User: The target is a bacterial chalcone isomerase domain-containing protein, and the binder is a 67-residue minibinder.
Target sequence: MKRIILTLLVVCSTLISQAQTTVSGVKVDNKLSIEGKSLTLNGAGVREKFFMDLYVGSLYVTKKSSDGNAIMNANESMAIKLNIISGMITSEKMISAINEGFENSTNKKTAPLKAKIDKFKGFFKEKINKGDVFIIGYTPEDGVVVYKNGTKKGSIDGLDFKKALFGIWLCNKPADDDLKAGMLGK
Starting binder sequence: QRSRRSANLSPAERARLARKLQEAIDAAAKYPELQAQLRVAKERFDFDEARRLAAQQPEIMSEVLSQ
All structures and binding effects discussed here come from computation; none was measured. The first variant carries R16Y, E23Q, R51L and S66T. How does it compare with the starting design?

Reply: This combination is predicted to be severely damaging, so the starting design remains the incumbent. There, binder R16 on helix 1 forms a salt bridge with target D178, while R51 on helix 3 pairs with target D53 and lies against F51. E23 and S66 have only slight contact, with F50 and K93 respectively. The variant has no reliable predicted placement on the target, so its new contacts can't be read. One likely factor is that Y16 and L51 carry no positive charge to pair with the two aspartates, but the four edits aren't separated.

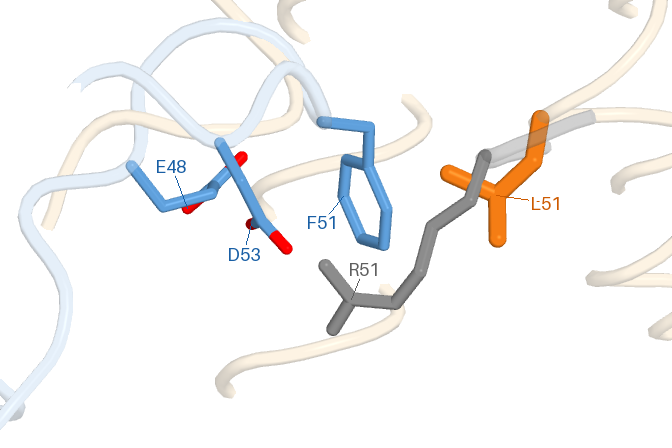
R51L, with the old side chain in gray, the new one in orange and target residues E48, F51 and D53 in blue. Dashes in these pictures mark polar contacts in a single prediction; the description keeps to bonds found in a majority of the models.

User: Next is L65W alone, on helix 4. What does the larger ring system do?

Reply: The modelled interaction gets stronger, and W65 is carried forward. The incumbent's L65 touches target K49, F50 and M52. W65 keeps K49 and reaches L54, M88, I89 and K93, though the contacts with F50 and M52 drop out and R51 loses its salt bridge with D53. A plausible reading is that the broad, aromatic tryptophan covers more of this largely nonpolar patch, enough to outweigh the lost charge pair.

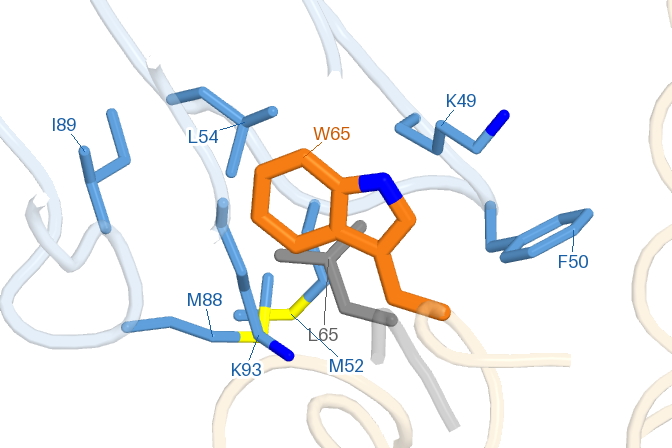
L65W beside target residues K49, F50, M52, L54, M88, I89 and K93.

User: With W65 in place, the next variant adds R16N, L17E and A54I. Two of these are on helix 1 and one is on helix 3. What happens?

Reply: Together they are predicted to be advantageous, and all three join the incumbent. At position 16, a hydrogen bond from N16 to target D178 replaces arginine's salt bridge. L17 had little more than grazed F51; E17 sits near target E48 and D178, an unfavorable grouping of negative charges. On helix 3, A54 touches M52, whereas I54 touches both M52 and F51. Elsewhere, binder R4 gains a salt bridge with D53. The extra nonpolar surface of I54 probably helps, but this variant can't show how much each edit contributes.

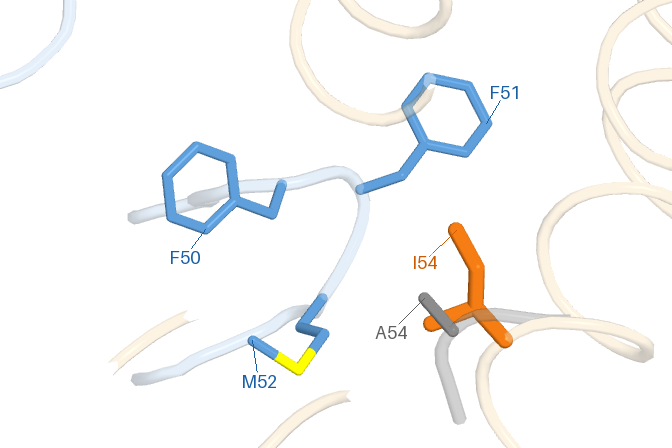
A54I beside target residues F50, F51 and M52.

User: Now E17Q, W65L and S66D are combined. Does removing one negative charge and adding another change the balance?

Reply: Overall, hardly: the variant is predicted to be about level with the incumbent, which stays in place. Q17 loses the like-charge clash and rests on target F51. L65 retains K49, M52 and K93 but gives up the tryptophan's contacts with L54, M88 and I89. D66 forms a salt bridge with K93, where S66 had only a marginal contact, and the backbone of S62 also hydrogen-bonds to K93. The new polar contacts may offset the smaller side chain at 65, though the individual effects remain hidden.

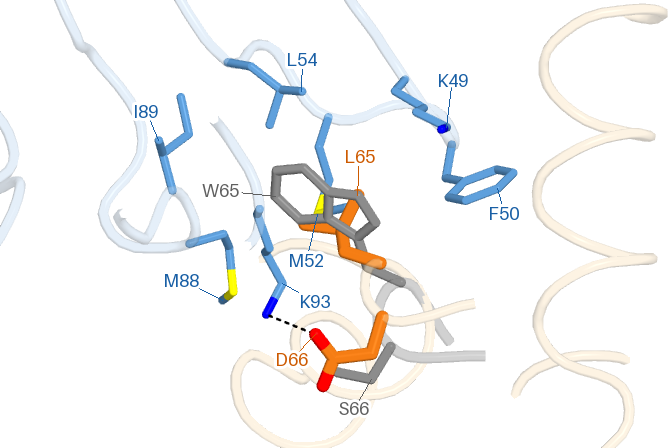
W65L and S66D beside target residues K49, F50, M52, L54, M88, I89 and K93.

User: What about L21M, a single edit on helix 1?

Reply: It is predicted to be damaging, though not drastically, and L21 stays. Both the leucine and the methionine lie against target F51, so the listed contacts don't explain the decline. The useful observation is that keeping a nonpolar contact doesn't guarantee an equally good prediction.

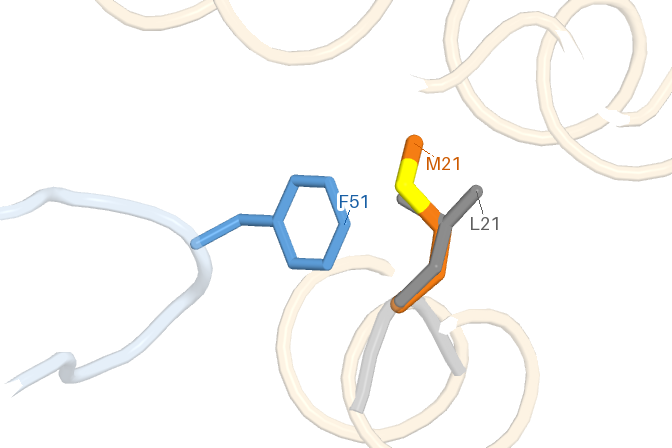
L21M beside target residue F51.

User: A50I puts a larger nonpolar side chain on helix 3, also facing F51. How does that fare?

Reply: The predicted loss is large, and the incumbent keeps A50. The small alanine already touches target F51. With I50, the model no longer settles on a dependable binding arrangement. Since this is the only edit, the change at 50 accounts for the result; the likely problem is that isoleucine is too bulky for the space there.

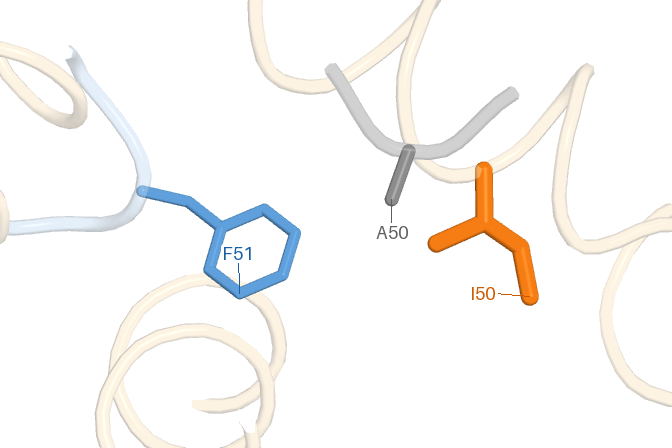
A50I beside target residue F51.

User: And A24P, in the middle of helix 1?

Reply: The modelled interaction gets weaker, so A24 is retained. A24 rests on target F50, but P24 makes only faint contact with F50 and F51, and the whole binding pose moves. R5 gains a salt bridge with E48 and a contact with D178, and E17 now touches F51. In exchange, R4 loses its salt bridge with D53, N16 loses its hydrogen bond to D178, and E17 moves away from D178. Proline is a poor fit inside most helices, which may explain the shift.

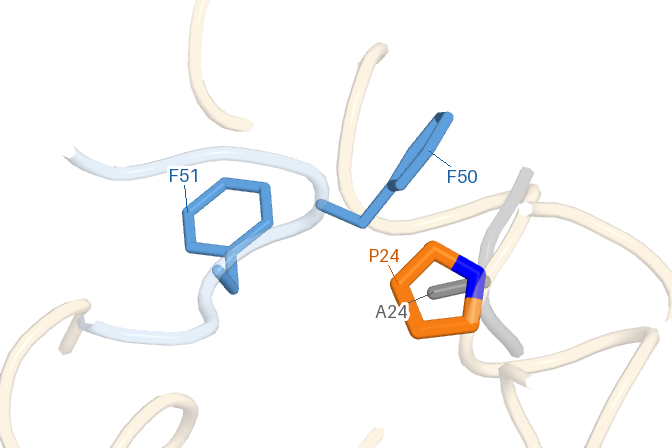
A24P beside target residues F50 and F51.

User: The next variant combines N8R, P11G, K42L and W65F. Can phenylalanine stand in for the tryptophan here?

Reply: Not in this combination, which is predicted to be far worse; the incumbent is unchanged. F65 still touches target K49, M52, L54 and K93 and adds F50, but loses M88 and I89. Its smaller aromatic surface could contribute. However, positions 8, 11 and 42 have no lasting target contact before or after, and their edits might affect the binder itself. The contacts can't assign the blame.

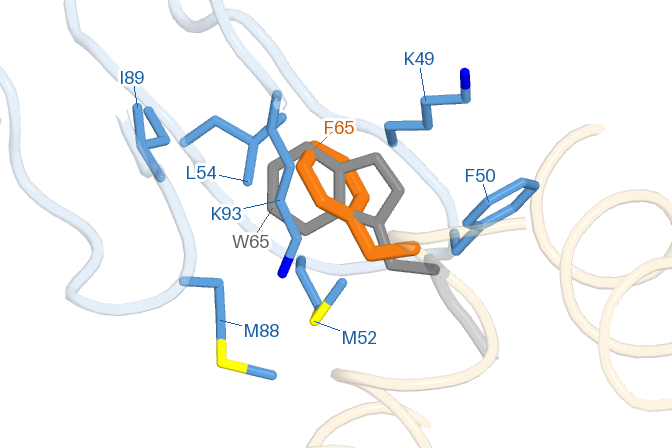
W65F beside target residues K49, F50, M52, L54, M88, I89 and K93.

User: E17Y removes the negative charge near E48 and D178. Does that help?

Reply: No, the edit is predicted to be damaging, and E17 remains. The like-charge crowding disappears, but Y17 has only slight contact with target F51. Meanwhile, two salt bridges are lost: R4 with D53 and R51 with E48. Those losses may outweigh the relief at 17, so an apparently unfavorable charge isn't always improved by swapping in an aromatic residue.

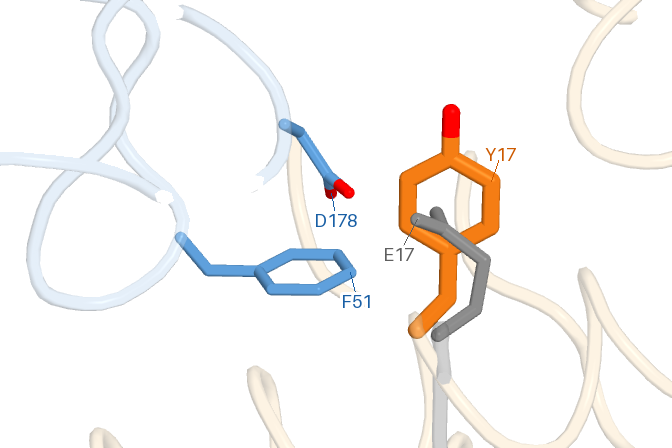
E17Y beside target residues F51 and D178.

User: What if A7R, E17L, I54L and W65M are made together?

Reply: A steep decline is predicted, and none of the four is kept. In the incumbent, I54 touches target F51 and M52, W65 spans K49, M52, L54, M88, I89 and K93, E17 lies near E48 and D178, and A7 has no lasting contact. The variant yields no trustworthy pose, so the replacements' contacts are unknown. Losing tryptophan's wide aromatic surface may matter, but four simultaneous edits prevent a firm explanation.

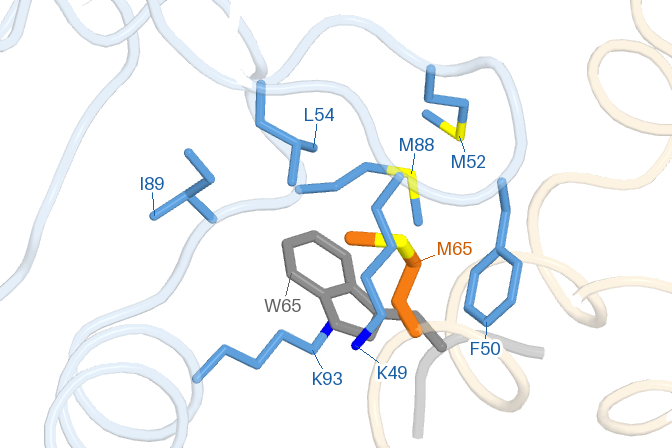
W65M beside target residues K49, F50, M52, L54, M88, I89 and K93.

User: Another group: A12G, E23V, A28V and Q57N. Only position 23 is near the target. What is the effect?

Reply: The group is predicted to be advantageous, and all four edits enter the incumbent. E23 on helix 1 had slight contact with target F50; V23 rests firmly against it, and W65 now reaches F50 too. K20 and R51 each lose a salt bridge with E48. Swapping a charged side chain for a nonpolar one beside an aromatic ring is a sensible source of gain. Still, G12, V28 and N57 make no steady target contact, and their share is unknown.

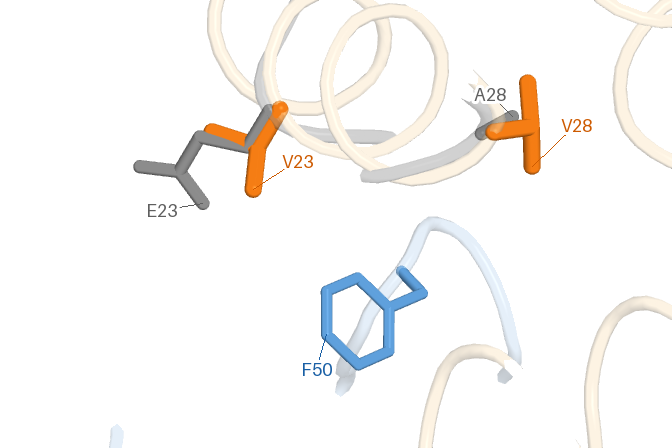
E23V and A28V, with target residue F50.

User: Back at position 21, how does L21W do?

Reply: It is predicted to be severely damaging, so L21 stays. W21 still touches target F51, but its neighbors change: K20 loses contact with E48 and F51, and V23 loses F50. New contacts appear, including an R2 salt bridge with D53, A24 against F51, and a hydrogen bond from W65's backbone to K49. They don't rescue the prediction. Tryptophan's bulk probably disturbs the surrounding arrangement.

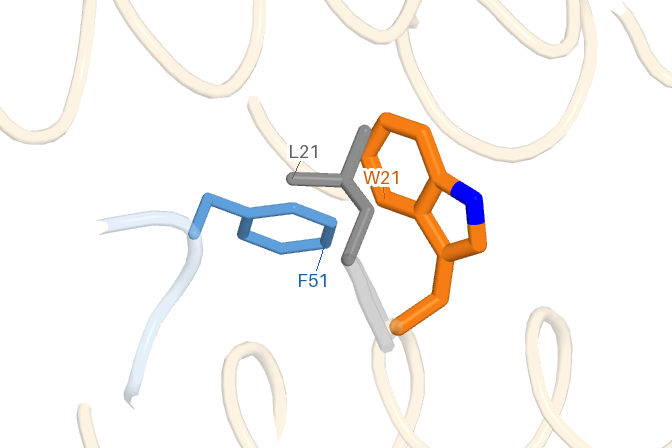
L21W beside target residue F51.

User: I54V is a smaller change, trimming the side chain on helix 3. Is it tolerated?

Reply: Not fully: the modelled interaction gets weaker, and I54 is kept. V54 touches the same target residues, F51 and M52, while K20 exchanges its packing against E48 for a salt bridge with it. Valine's smaller nonpolar surface may cover the site less well, though the contact list alone doesn't establish that.

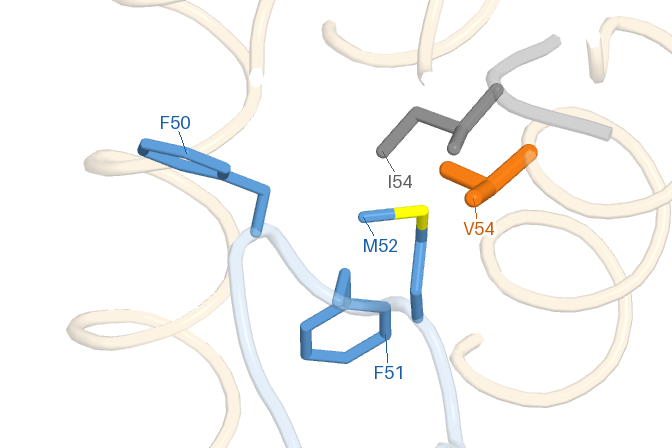
I54V beside target residues F50, F51 and M52.

User: Now K20W, F47W, S62M and W65Q come together. What does the model predict?

Reply: It predicts a large loss, leaving the incumbent intact. There, K20 pairs with target D178 and also touches E48 and F51; F47 lies on F51; S62 lightly meets M88 and K93; and W65 covers the broad patch from K49 to K93. The variant has no well-defined pose. W20 can't supply lysine's positive charge, and Q65 lacks an aromatic ring. Either could contribute, but the edits aren't isolated.

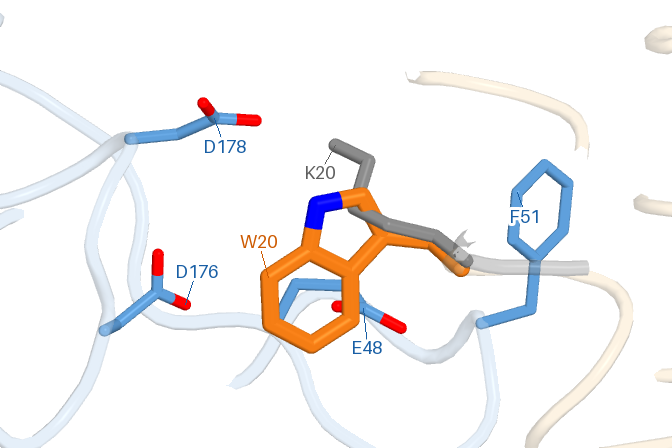
K20W beside target residues E48, F51, D176 and D178.

User: And K20L, A24S and V64T?

Reply: This set is also predicted to be far worse, so none is adopted. K20 has the contacts just described, while A24 and V64 both rest on target F50. Again the model finds no convincing placement. L20 removes a positive charge near D178, and S24 and T64 add polarity beside an aromatic residue. These are possible causes, not separate verdicts.

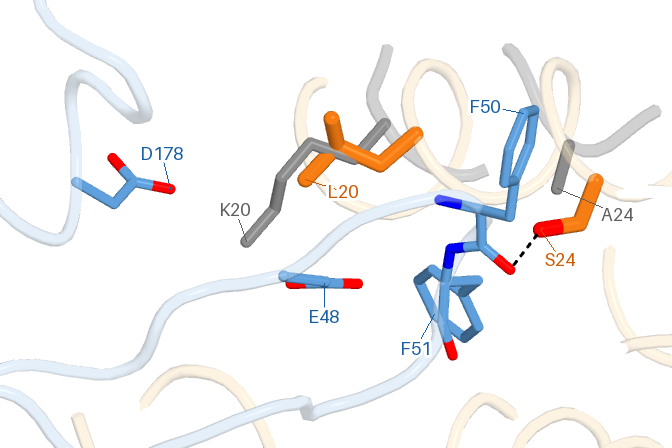
K20L and A24S beside target residues E48, F50, F51 and D178.

User: What does S62N do on helix 4?

Reply: It is predicted to be tolerated, with essentially no change, and the incumbent keeps S62. The serine has slight contact with target M88 and K93; N62 rests on M88 and hydrogen-bonds to K93. The added contacts bring no clear predicted benefit, and nothing in the modelled interface explains why.

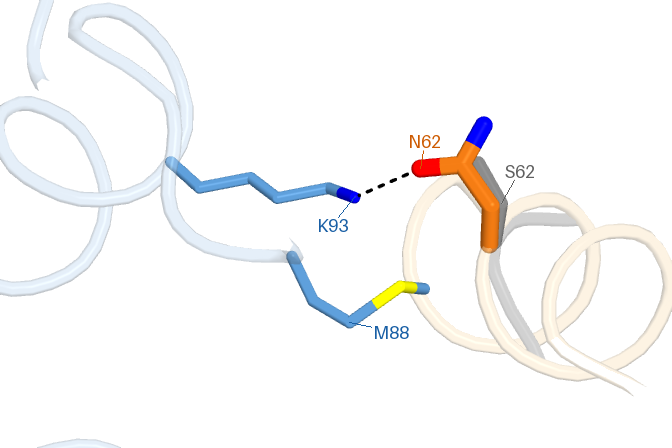
S62N beside target residues M88 and K93.

User: Which design is best overall, and what should a binder offer this target?

Reply: The best is the incumbent formed with A12G, E23V, A28V and Q57N, which also carries L65W, R16N, L17E and A54I. It is predicted to be far better than the starting design.
Final binder sequence: QRSRRSANLSPGERANEARKLQVAIDAVAKYPELQAQLRVAKERFDFDEARRLIAQNPEIMSEVWSQ

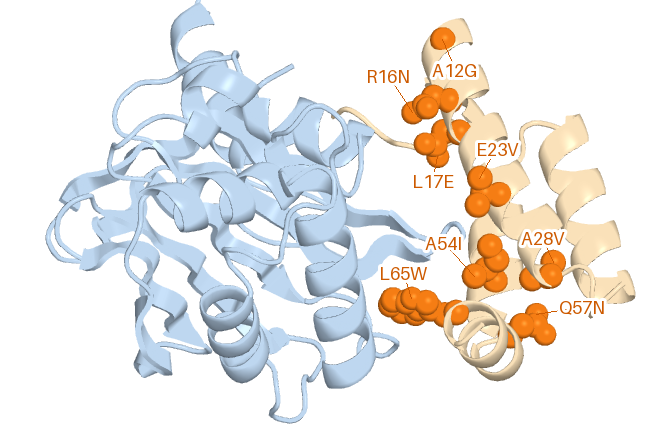
The whole final complex, with the target in pale blue, the binder in pale orange and the side chains that differ from the start as orange spheres.

The predictions favor a mostly nonpolar surface around target F50, F51 and M52, framed by matched charges. At 65, tryptophan has the clearest support, covering K49 through K93; leucine held level only alongside other edits. Isoleucine suits 54, where valine alone does worse. Leucine suits 21, where methionine is worse and tryptophan much worse. Alanine fits 50, where isoleucine is strongly disfavored, and 24, where proline is disfavored.

V23, F47 and V64 supply further nonpolar contact, but their alternatives were tried only in groups. K20 offers a positive charge to D178, N16 a hydrogen bond to D178, and R4 a salt bridge to D53; their individual value is likewise unproven. E17 is an uneasy choice near negative charges, yet tyrosine does worse. Position 62 accepts serine or asparagine.

The main things to avoid are extra bulk at 21 and 50, proline within helix 1, and the assumption that more contacts always mean better predicted binding.